Mutating an antibody against a coral COX assembly protein

The target was the COX assembly mitochondrial protein from Scleractinia, possibly a single domain of it.

Target sequence: MADVDADVLKDWMHQKAKLNCNSLVQAFLDCAQDRTISLAWTCRPEHKAMKQCMEGFYRRANFTKYRQEYLRTVKSK

Starting antibody Fv, with its heavy chain (HC) and light chain (LC) each numbered sequentially: VH: QVQLLESGAELARPGASVKLSCKASGYTLTSKDIQWVRQRPGQGLEWIGAIVLDKGEIRYSQKFKGKATLTADTSSSTASMQLSSLASEDSAVYYCARSRNLQEYWGQGTSVTVSS VL: DIQMTQSPSSLSASLGGKVTITCKANQDIDDLLAWYQHKPGKGPRLLIYYASMLQSGISSRFSGSGSGRDYSFSISNLEPEDAATYYCLQFYDKSPTFGGGTKLEIK

The two are predicted to dock like this:
């Protein structure tokens, strides 16, 4: 079985989670535009919704399935 | 490029008030956050408060409630902080910052000296 | 208010070395923490946002990490211009607070 760095796979899974939760990620980024400090309280609902979607994705994720998908994708390039 | 124009140094007597200003220029004209910070001589940084312009929202550190009053004038792109009932412990350098694209643009600081 | 305990309060290090500064919050702050550099006569400078996000134009020698209540900030390959005071700032709630600061001297 191909040897995959756990950190690389973790990053790949993270990108997949962002795609799965795309509309919530965009809502958070739109809220965060031109803010720094106020993001924490002004965009808290958007941040929470995005985090909950991504955490739900990780809970449902089949680690072996995504490892195989990563290997297929990286090696085809 | 100049992104902020701060008002000049202030010398005040105890019990007086001063008003410091922070005018947007260039990239900071679209900023949503304006925050204020001070440093007393020999001390660390203290967060005072912030205006969230698009929400019309003002936040103060508990220590500075009743001491600082934050306002903004959108027609002149100027935010102001009024410090009231000045005492010697209010002598400090005061900074404002404006936000743009998750970055902060800070002023060089405005000195306030309270002396009897 | 959320209290930030920053340590050490001061340190001295050699050129080319590495230093690590820590901040501990008295409650979970969900990575809503920033790191600032402050030099006399200049305004504060945001280095790290959201615990680990390096700001545009800031050297990759600076890094941040941590979660929950415990956060770290490191500078590798120290240069003379790194002499400054460094602060963490929590912005989790509507009353952000700075840590006490760490004065870094370069030998």
């Amino acid at each position: 079985m191909a040897d995959v760095d756990a950190d690389v796979l973790k990053d790949w899974m993270h990108q997949k989670a962002k795609l799965n939760c795309n509309s919530l990620v965009q809502a958070f980024l739109d809220c965060a535009q031109d803010r720094t400090i106020s993001l924490a309280w002004t965009c808290r609902p958007e941040h929470k919704a995005m985090k909950q979607c991504m955490e739900g994705f990780y809970r449902r994720a089949n680690f072996t399935k995504y490892r195989q998908e990563y290997l297929r994708t990286v090696k085809s390039k | 490029q100049v992104q902020l124009l701060e008002s000049g140094a202030e010398l005040a007597r105890p019990g007086a008030s001063v008003k410091l200003s922070c005018k947007a220029s260039g990239y900071t004209l679209t900023s949503k956050d304006i925050q204020w910070v001070r440093q007393r001589p020999g001390q660390g940084l203290e967060w005072i408060g912030a205006i969230v312009l698009d929400k019309g929202e003002i936040r103060y550190s508990q220590k500075f409630k009743g001491k600082a009053t934050l306002t903004a004038d959108t027609s002149s792109s100027t935010a102001s902080m009024q410090l009231s009932s000045l005492a010697s412990e209010d002598s400090a350098v005061y900074y404002c910052a404006r936000s743009r694209n998750l970055q902060e643009y800070w002023g060089q600081g405005t000195s306030v000296t309270v002396s009897s | 208010d959320i209290q930030m305990t920053q340590s050490p309060s001061s340190l001295s290090a050699s050129l080319g070395g590495k230093v690590t500064i820590t901040c501990k919050a008295n409650q979970d702050i969900d990575d809503l923490l920033a790191w600032y550099q402050h030099k006399p006569g200049k305004g504060p400078r945001l280095l790290i946002y959201y615990a680990s996000m390096l700001q545009s134009g800031i050297s990759s020698r600076f890094s941040g990490s941590g979660s929950g209540r415990d956060y770290s900030f490191s500078i590798s390959n120290l240069e003379p211009e790194d002499a400054a005071t460094y602060y963490c700032l929590q912005f989790y709630d509507k009353s952000p607070t700075f840590g006490g600061g760490t004065k870094l001297e370069i030998k």

All structures and binding effects here were computed from predicted complexes and their interface scores, not measured.

The first trial combined HC E57D, HC R100M and LC D93S, and predicted binding was essentially unchanged from the reference, the best design so far. In CDR-H2, the shorter aspartate kept glutamate's hydrogen bond to target W41. The other mutated residues only grazed the target before and after, so they probably had little to lose.

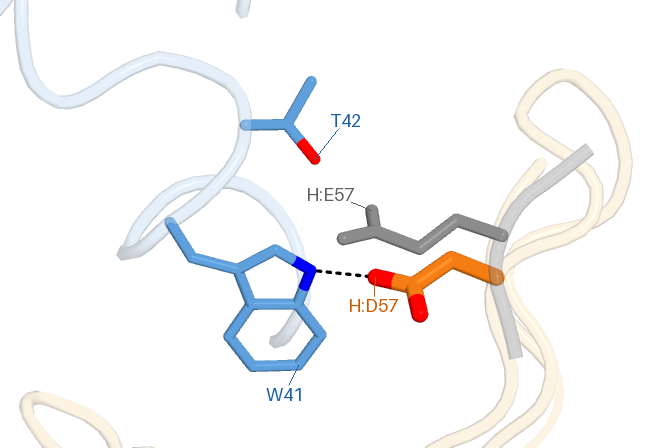
HC E57D near target W41 and T42, with the old side chain gray, the new one orange and target residues blue. Throughout, dashed lines are the polar contacts of just the one model drawn; some don't hold up in repeat predictions, and the text doesn't count them.

HC R100Q, in CDR-H3, ranked level with the reference. Glutamine, like arginine, only brushed target D34. Despite that acidic neighbor, the positive charge seemed dispensable.

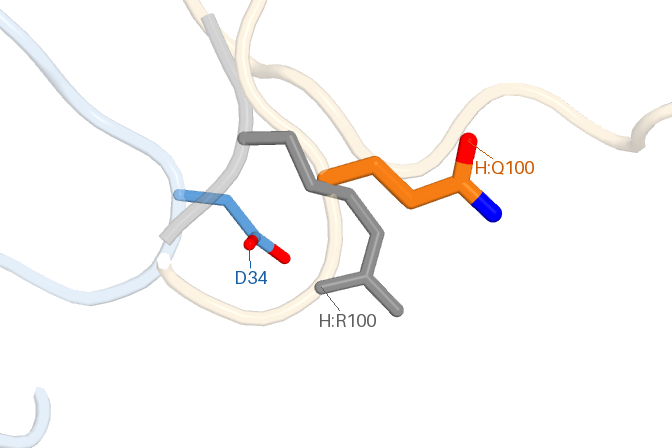
HC R100Q beside target D34.

With HC D33G, LC Y50Q and LC Y92G, the design ranked worse. In CDR-H1, HC D33 had hydrogen-bonded to the backbone of target T36, I37 and S38, and to the S38 side chain. LC Y50 had contacted target H47, and the LC Y92 backbone had bonded to target R44. The mutant could not be placed reliably on the target. Losing the aspartate's bonds is a plausible cause, though the trial did not isolate it.

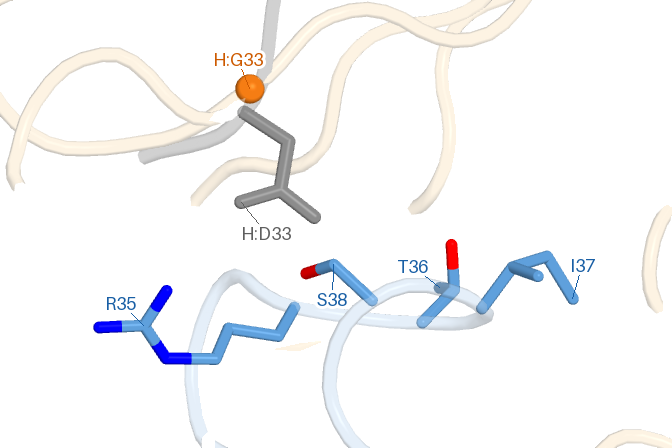
HC D33G with target R35, T36, I37 and S38.

HC E57G, R100M and N101F together had a neutral predicted effect. Glycine gave up the bond to target W41, suggesting it was expendable, and methionine again hardly reached target D34. HC F101 bonded to D34 just as asparagine had, through its backbone.

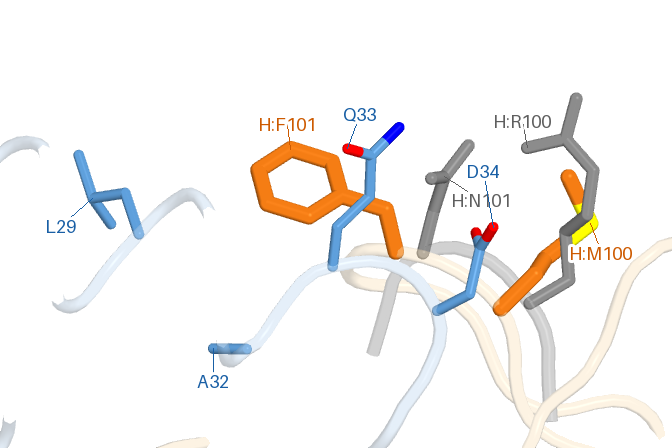
HC N101F and R100M with target L29, A32, Q33 and D34.

Pairing HC K32Y with LC Y92N left the ranking about where it was. Tyrosine still lay against target D34 and R35. It removed a positive charge near R35 but lost the backbone bonds to target Q33 and D34, changes that may have offset each other. LC N92 kept the backbone bond to target R44.

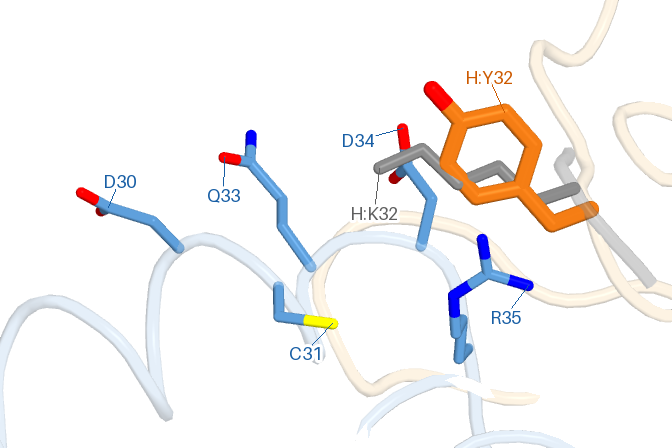
HC K32Y near target Q33, D34 and R35.

HC S99A made predicted binding stronger and became the reference. This CDR-H3 serine had hydrogen-bonded to the backbone of target D34. Alanine gave up that bond and rested against target D34, R35 and T36, while HC D33 gained a hydrogen bond to T36 and HC Q35 moved against it. Removing the hydroxyl may have let the surrounding residues settle better around this target loop.

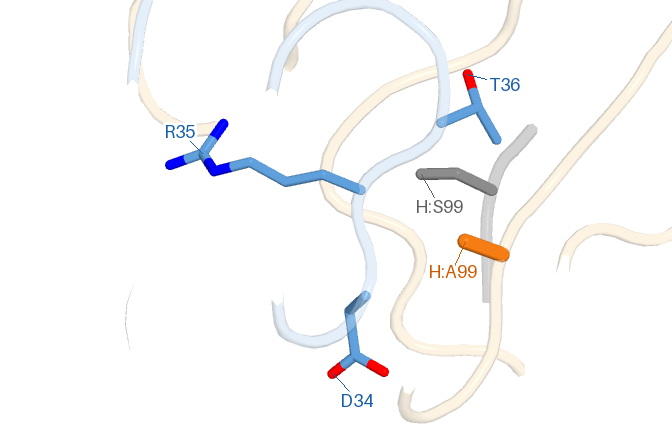
HC S99A with target D34, R35 and T36.

LC Y50M, in CDR-L2, scored much like the new reference. There the tyrosine lay against target F28, L39 and H47 and bonded to the L39 backbone. Methionine kept the packing without the bond, so neither the ring nor its hydroxyl appeared essential.

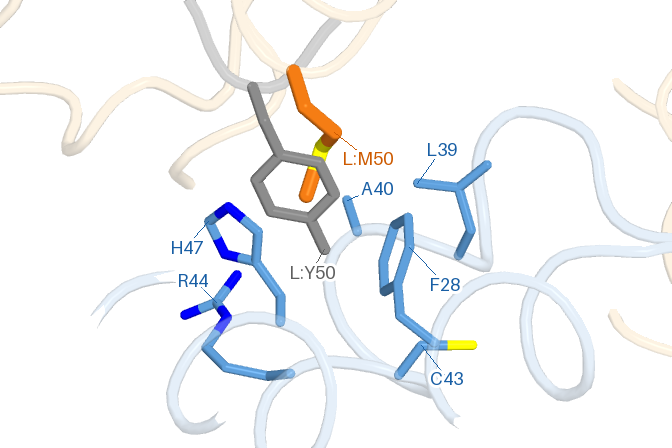
LC Y50M with target F28, L39 and H47.

HC T30A also made no real difference to the prediction. Alanine could not keep this CDR-H1 threonine's hydrogen bond to target D34. Such bonds often add little when water can replace them.

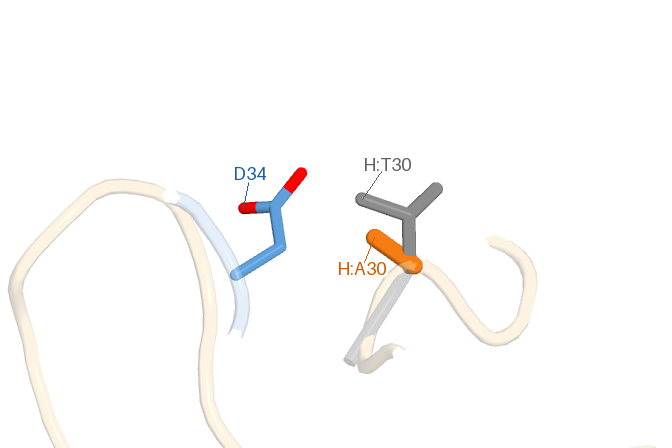
HC T30A beside target D34.

The combination of HC N101G and LC F91A ranked better, and both mutations were carried forward. Glycine lost a hydrogen bond to target Q33 but preserved the backbone bonds to D34. In CDR-L3, alanine stayed against target I37 and released A40, which LC L32 now touched. HC L102 also gained contact with target Q33. The smaller residues may have made room for their neighbors, but their contributions could not be separated.

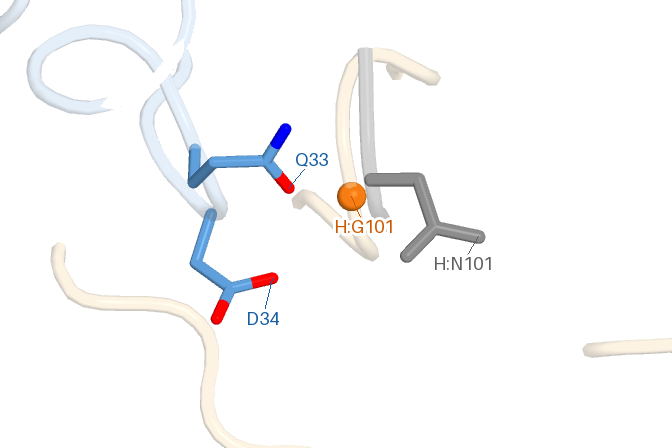
HC N101G with target Q33 and D34.

HC V52A with HC G101P was far inferior by the score. Alanine largely lost valine's contact with target S38. Proline touched target Q33, but the backbone bonds to D34 vanished, and HC L102 came away from target A32 and Q33. Proline has no backbone NH to donate and restricts loop shape, making it a likely culprit, although the lost valine may have mattered too.

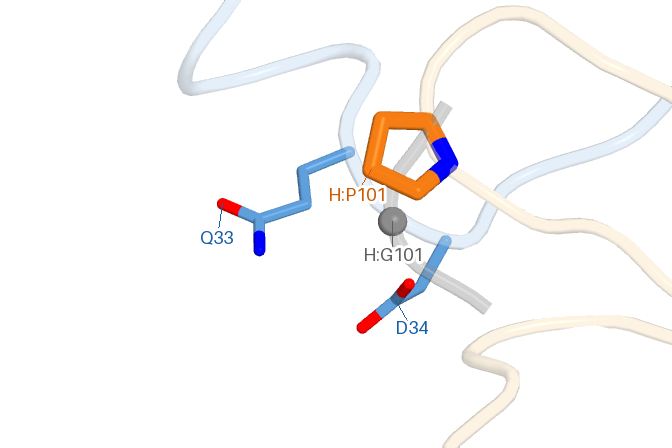
HC G101P with target Q33 and D34.

For HC A97Y, HC R98K and LC Y50H, the predicted effect was strongly negative. The original HC residues, at the base of CDR-H3, had scarcely touched target T36. The new tyrosine reached target I37, while lysine made no consistent contact. Histidine lost LC Y50's hold on target F28, L39, A40 and H47. HC D33 and W47 also lost interactions with I37, so the added bulk may have dislodged the target.

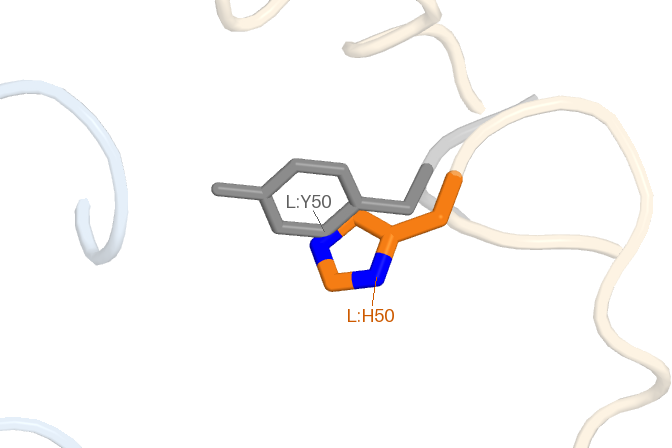
LC Y50H, with the old binder laid onto the new pose and no target residue close enough to draw.

LC Y92W ranked neither better nor worse. Tryptophan kept the bond to target R44, which came from the backbone, and its larger ring found no new partner.

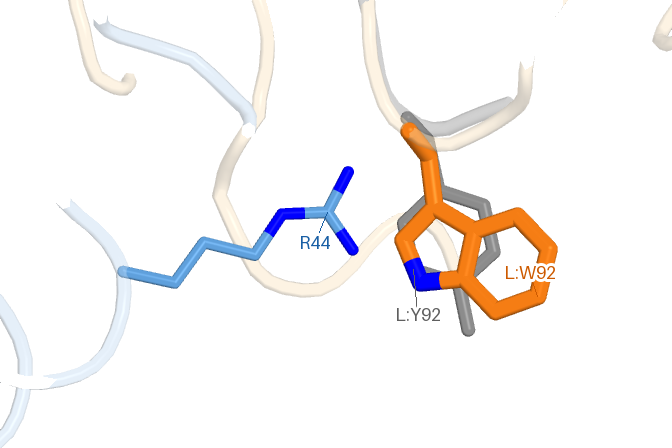
LC Y92W beside target R44.

Predicted binding was stronger with HC K55E, LC Y50S and LC S52D, and this design became the reference. The lysine had sat near the like charge of target R35; glutamate removed that repulsion and hydrogen-bonded to target T42. LC S50 traded tyrosine's broad packing for hydrogen bonds to target H47 and K51. At LC position 52, previously without a steady contact, aspartate bonded to target H14 and formed a salt bridge with K51. HC W47, A50 and V52 also closed in on target W41. Better charge matching is a reasonable explanation, though no mutation was tested alone.

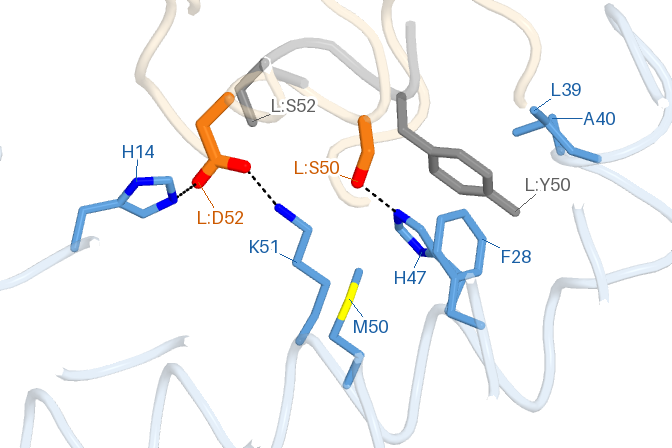
LC Y50S and S52D with target H14, F28, H47 and K51.

LC Y92F left predicted binding much the same. The backbone bond to target R44 survived again, and the tyrosine hydroxyl seemed unnecessary.

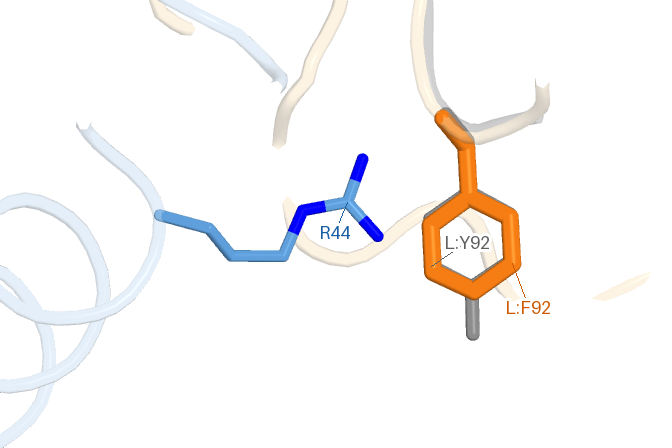
LC Y92F beside target R44.

HC G101H was on a par with the reference. Histidine retained the backbone bonds to target D34, as glycine had. Smallness at this position therefore seemed less important than a backbone able to make those bonds.

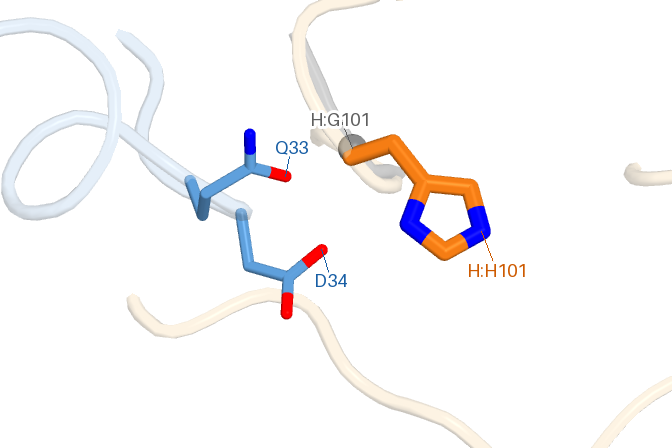
HC G101H with target Q33 and D34.

Combining HC A99R with LC D31F brought no clear change in score. Arginine lay along target D34, R35 and T36 and bonded to the R35 backbone, so this position could hold a large residue. In CDR-L1, phenylalanine swapped a salt bridge with target K51 for packing against target K51 and E55. Some HC packing on target W41 disappeared, and gains and losses may have balanced.

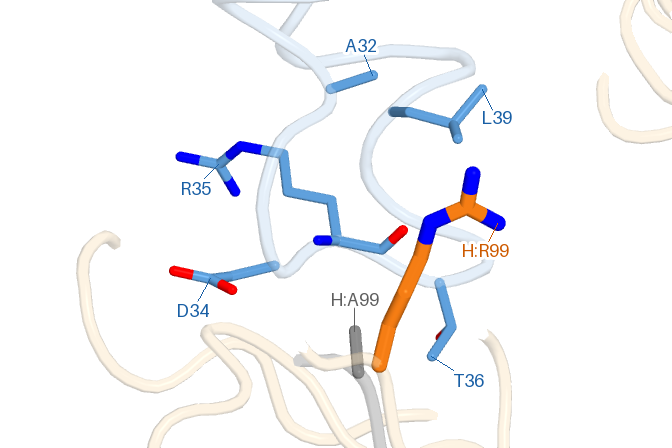
HC A99R with target D34, R35 and T36.

HC D33M, LC L32F and LC D52H produced much weaker predicted binding. Methionine still touched target T36, I37 and S38 but lost the aspartate's whole hydrogen-bond network. Histidine lost the salt bridge to target K51 and hardly reached H14. Phenylalanine kept leucine's contacts with target A40, R44 and H47. The missing carboxylates were the likeliest causes, in unknown proportion.

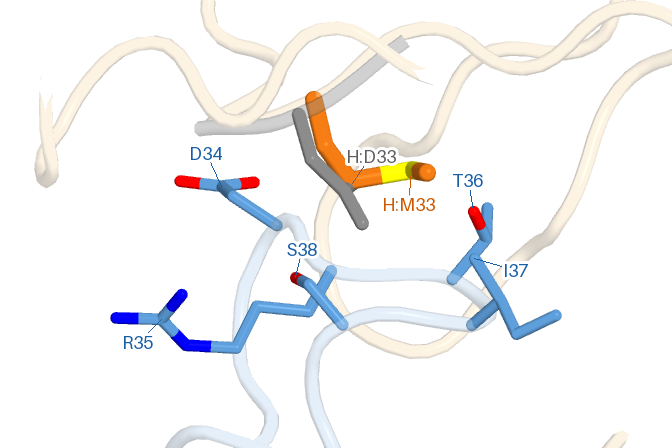
HC D33M with target R35, T36, I37 and S38.

HC R59L, in CDR-H2, ranked about equally with the reference. Leucine rested against target W41 as arginine had, suggesting that this contact did not depend on charge.

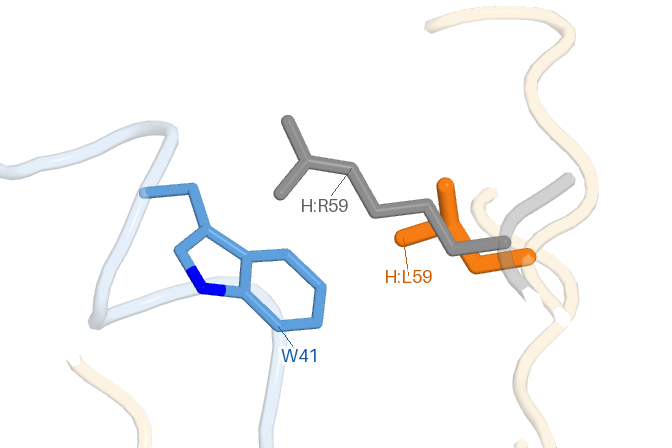
HC R59L beside target W41.

The best design overall carried HC K55E, S99A and N101G with LC Y50S, S52D and F91A. It ranked far better than the start, and its interface was predicted with confidence.

Final sequence: VH: QVQLLESGAELARPGASVKLSCKASGYTLTSKDIQWVRQRPGQGLEWIGAIVLDEGEIRYSQKFKGKATLTADTSSSTASMQLSSLASEDSAVYYCARARGLQEYWGQGTSVTVSS VL: DIQMTQSPSSLSASLGGKVTITCKANQDIDDLLAWYQHKPGKGPRLLIYSADMLQSGISSRFSGSGSGRDYSFSISNLEPEDAATYYCLQAYDKSPTFGGGTKLEIK

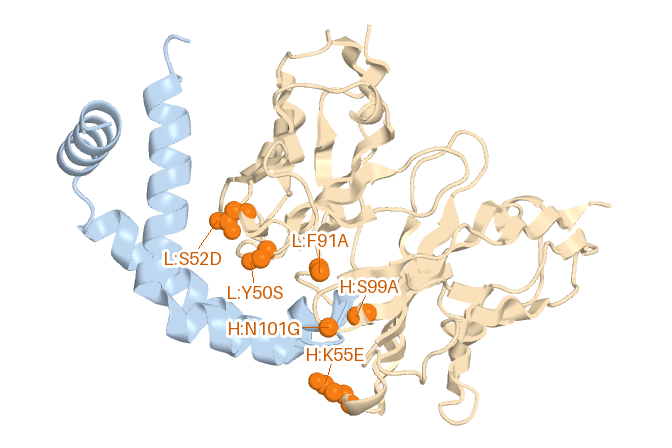
The final complex, with the target pale blue, the binder pale orange and side chains that differ from the start as orange spheres.

The predictions favor a binder that grips the target from D34 to S38 with hydrogen bonds. That means aspartate at HC 33, a backbone at HC 101 that can bond to target D34, and alanine over serine at HC 99. Around this grip, they favor nonpolar packing on target I37 and W41, supplied by HC W47, A50 and V52 and by LC A91 and P96.

Acidic residues appear to suit the target's basic patches: HC D54 pairs with target R35, HC E55 replaces a repelling lysine, and LC D52 meets target H14 and K51, with a small polar LC S50 alongside. LC 92 reaches target R44 through its backbone and accepts several side chains, while HC 30, 57, 59 and 100 also look permissive. The changes to avoid are replacing HC D33 or LC D52, putting proline at HC 101, and crowding the base of CDR-H3, although each was tried only in combination with other mutations.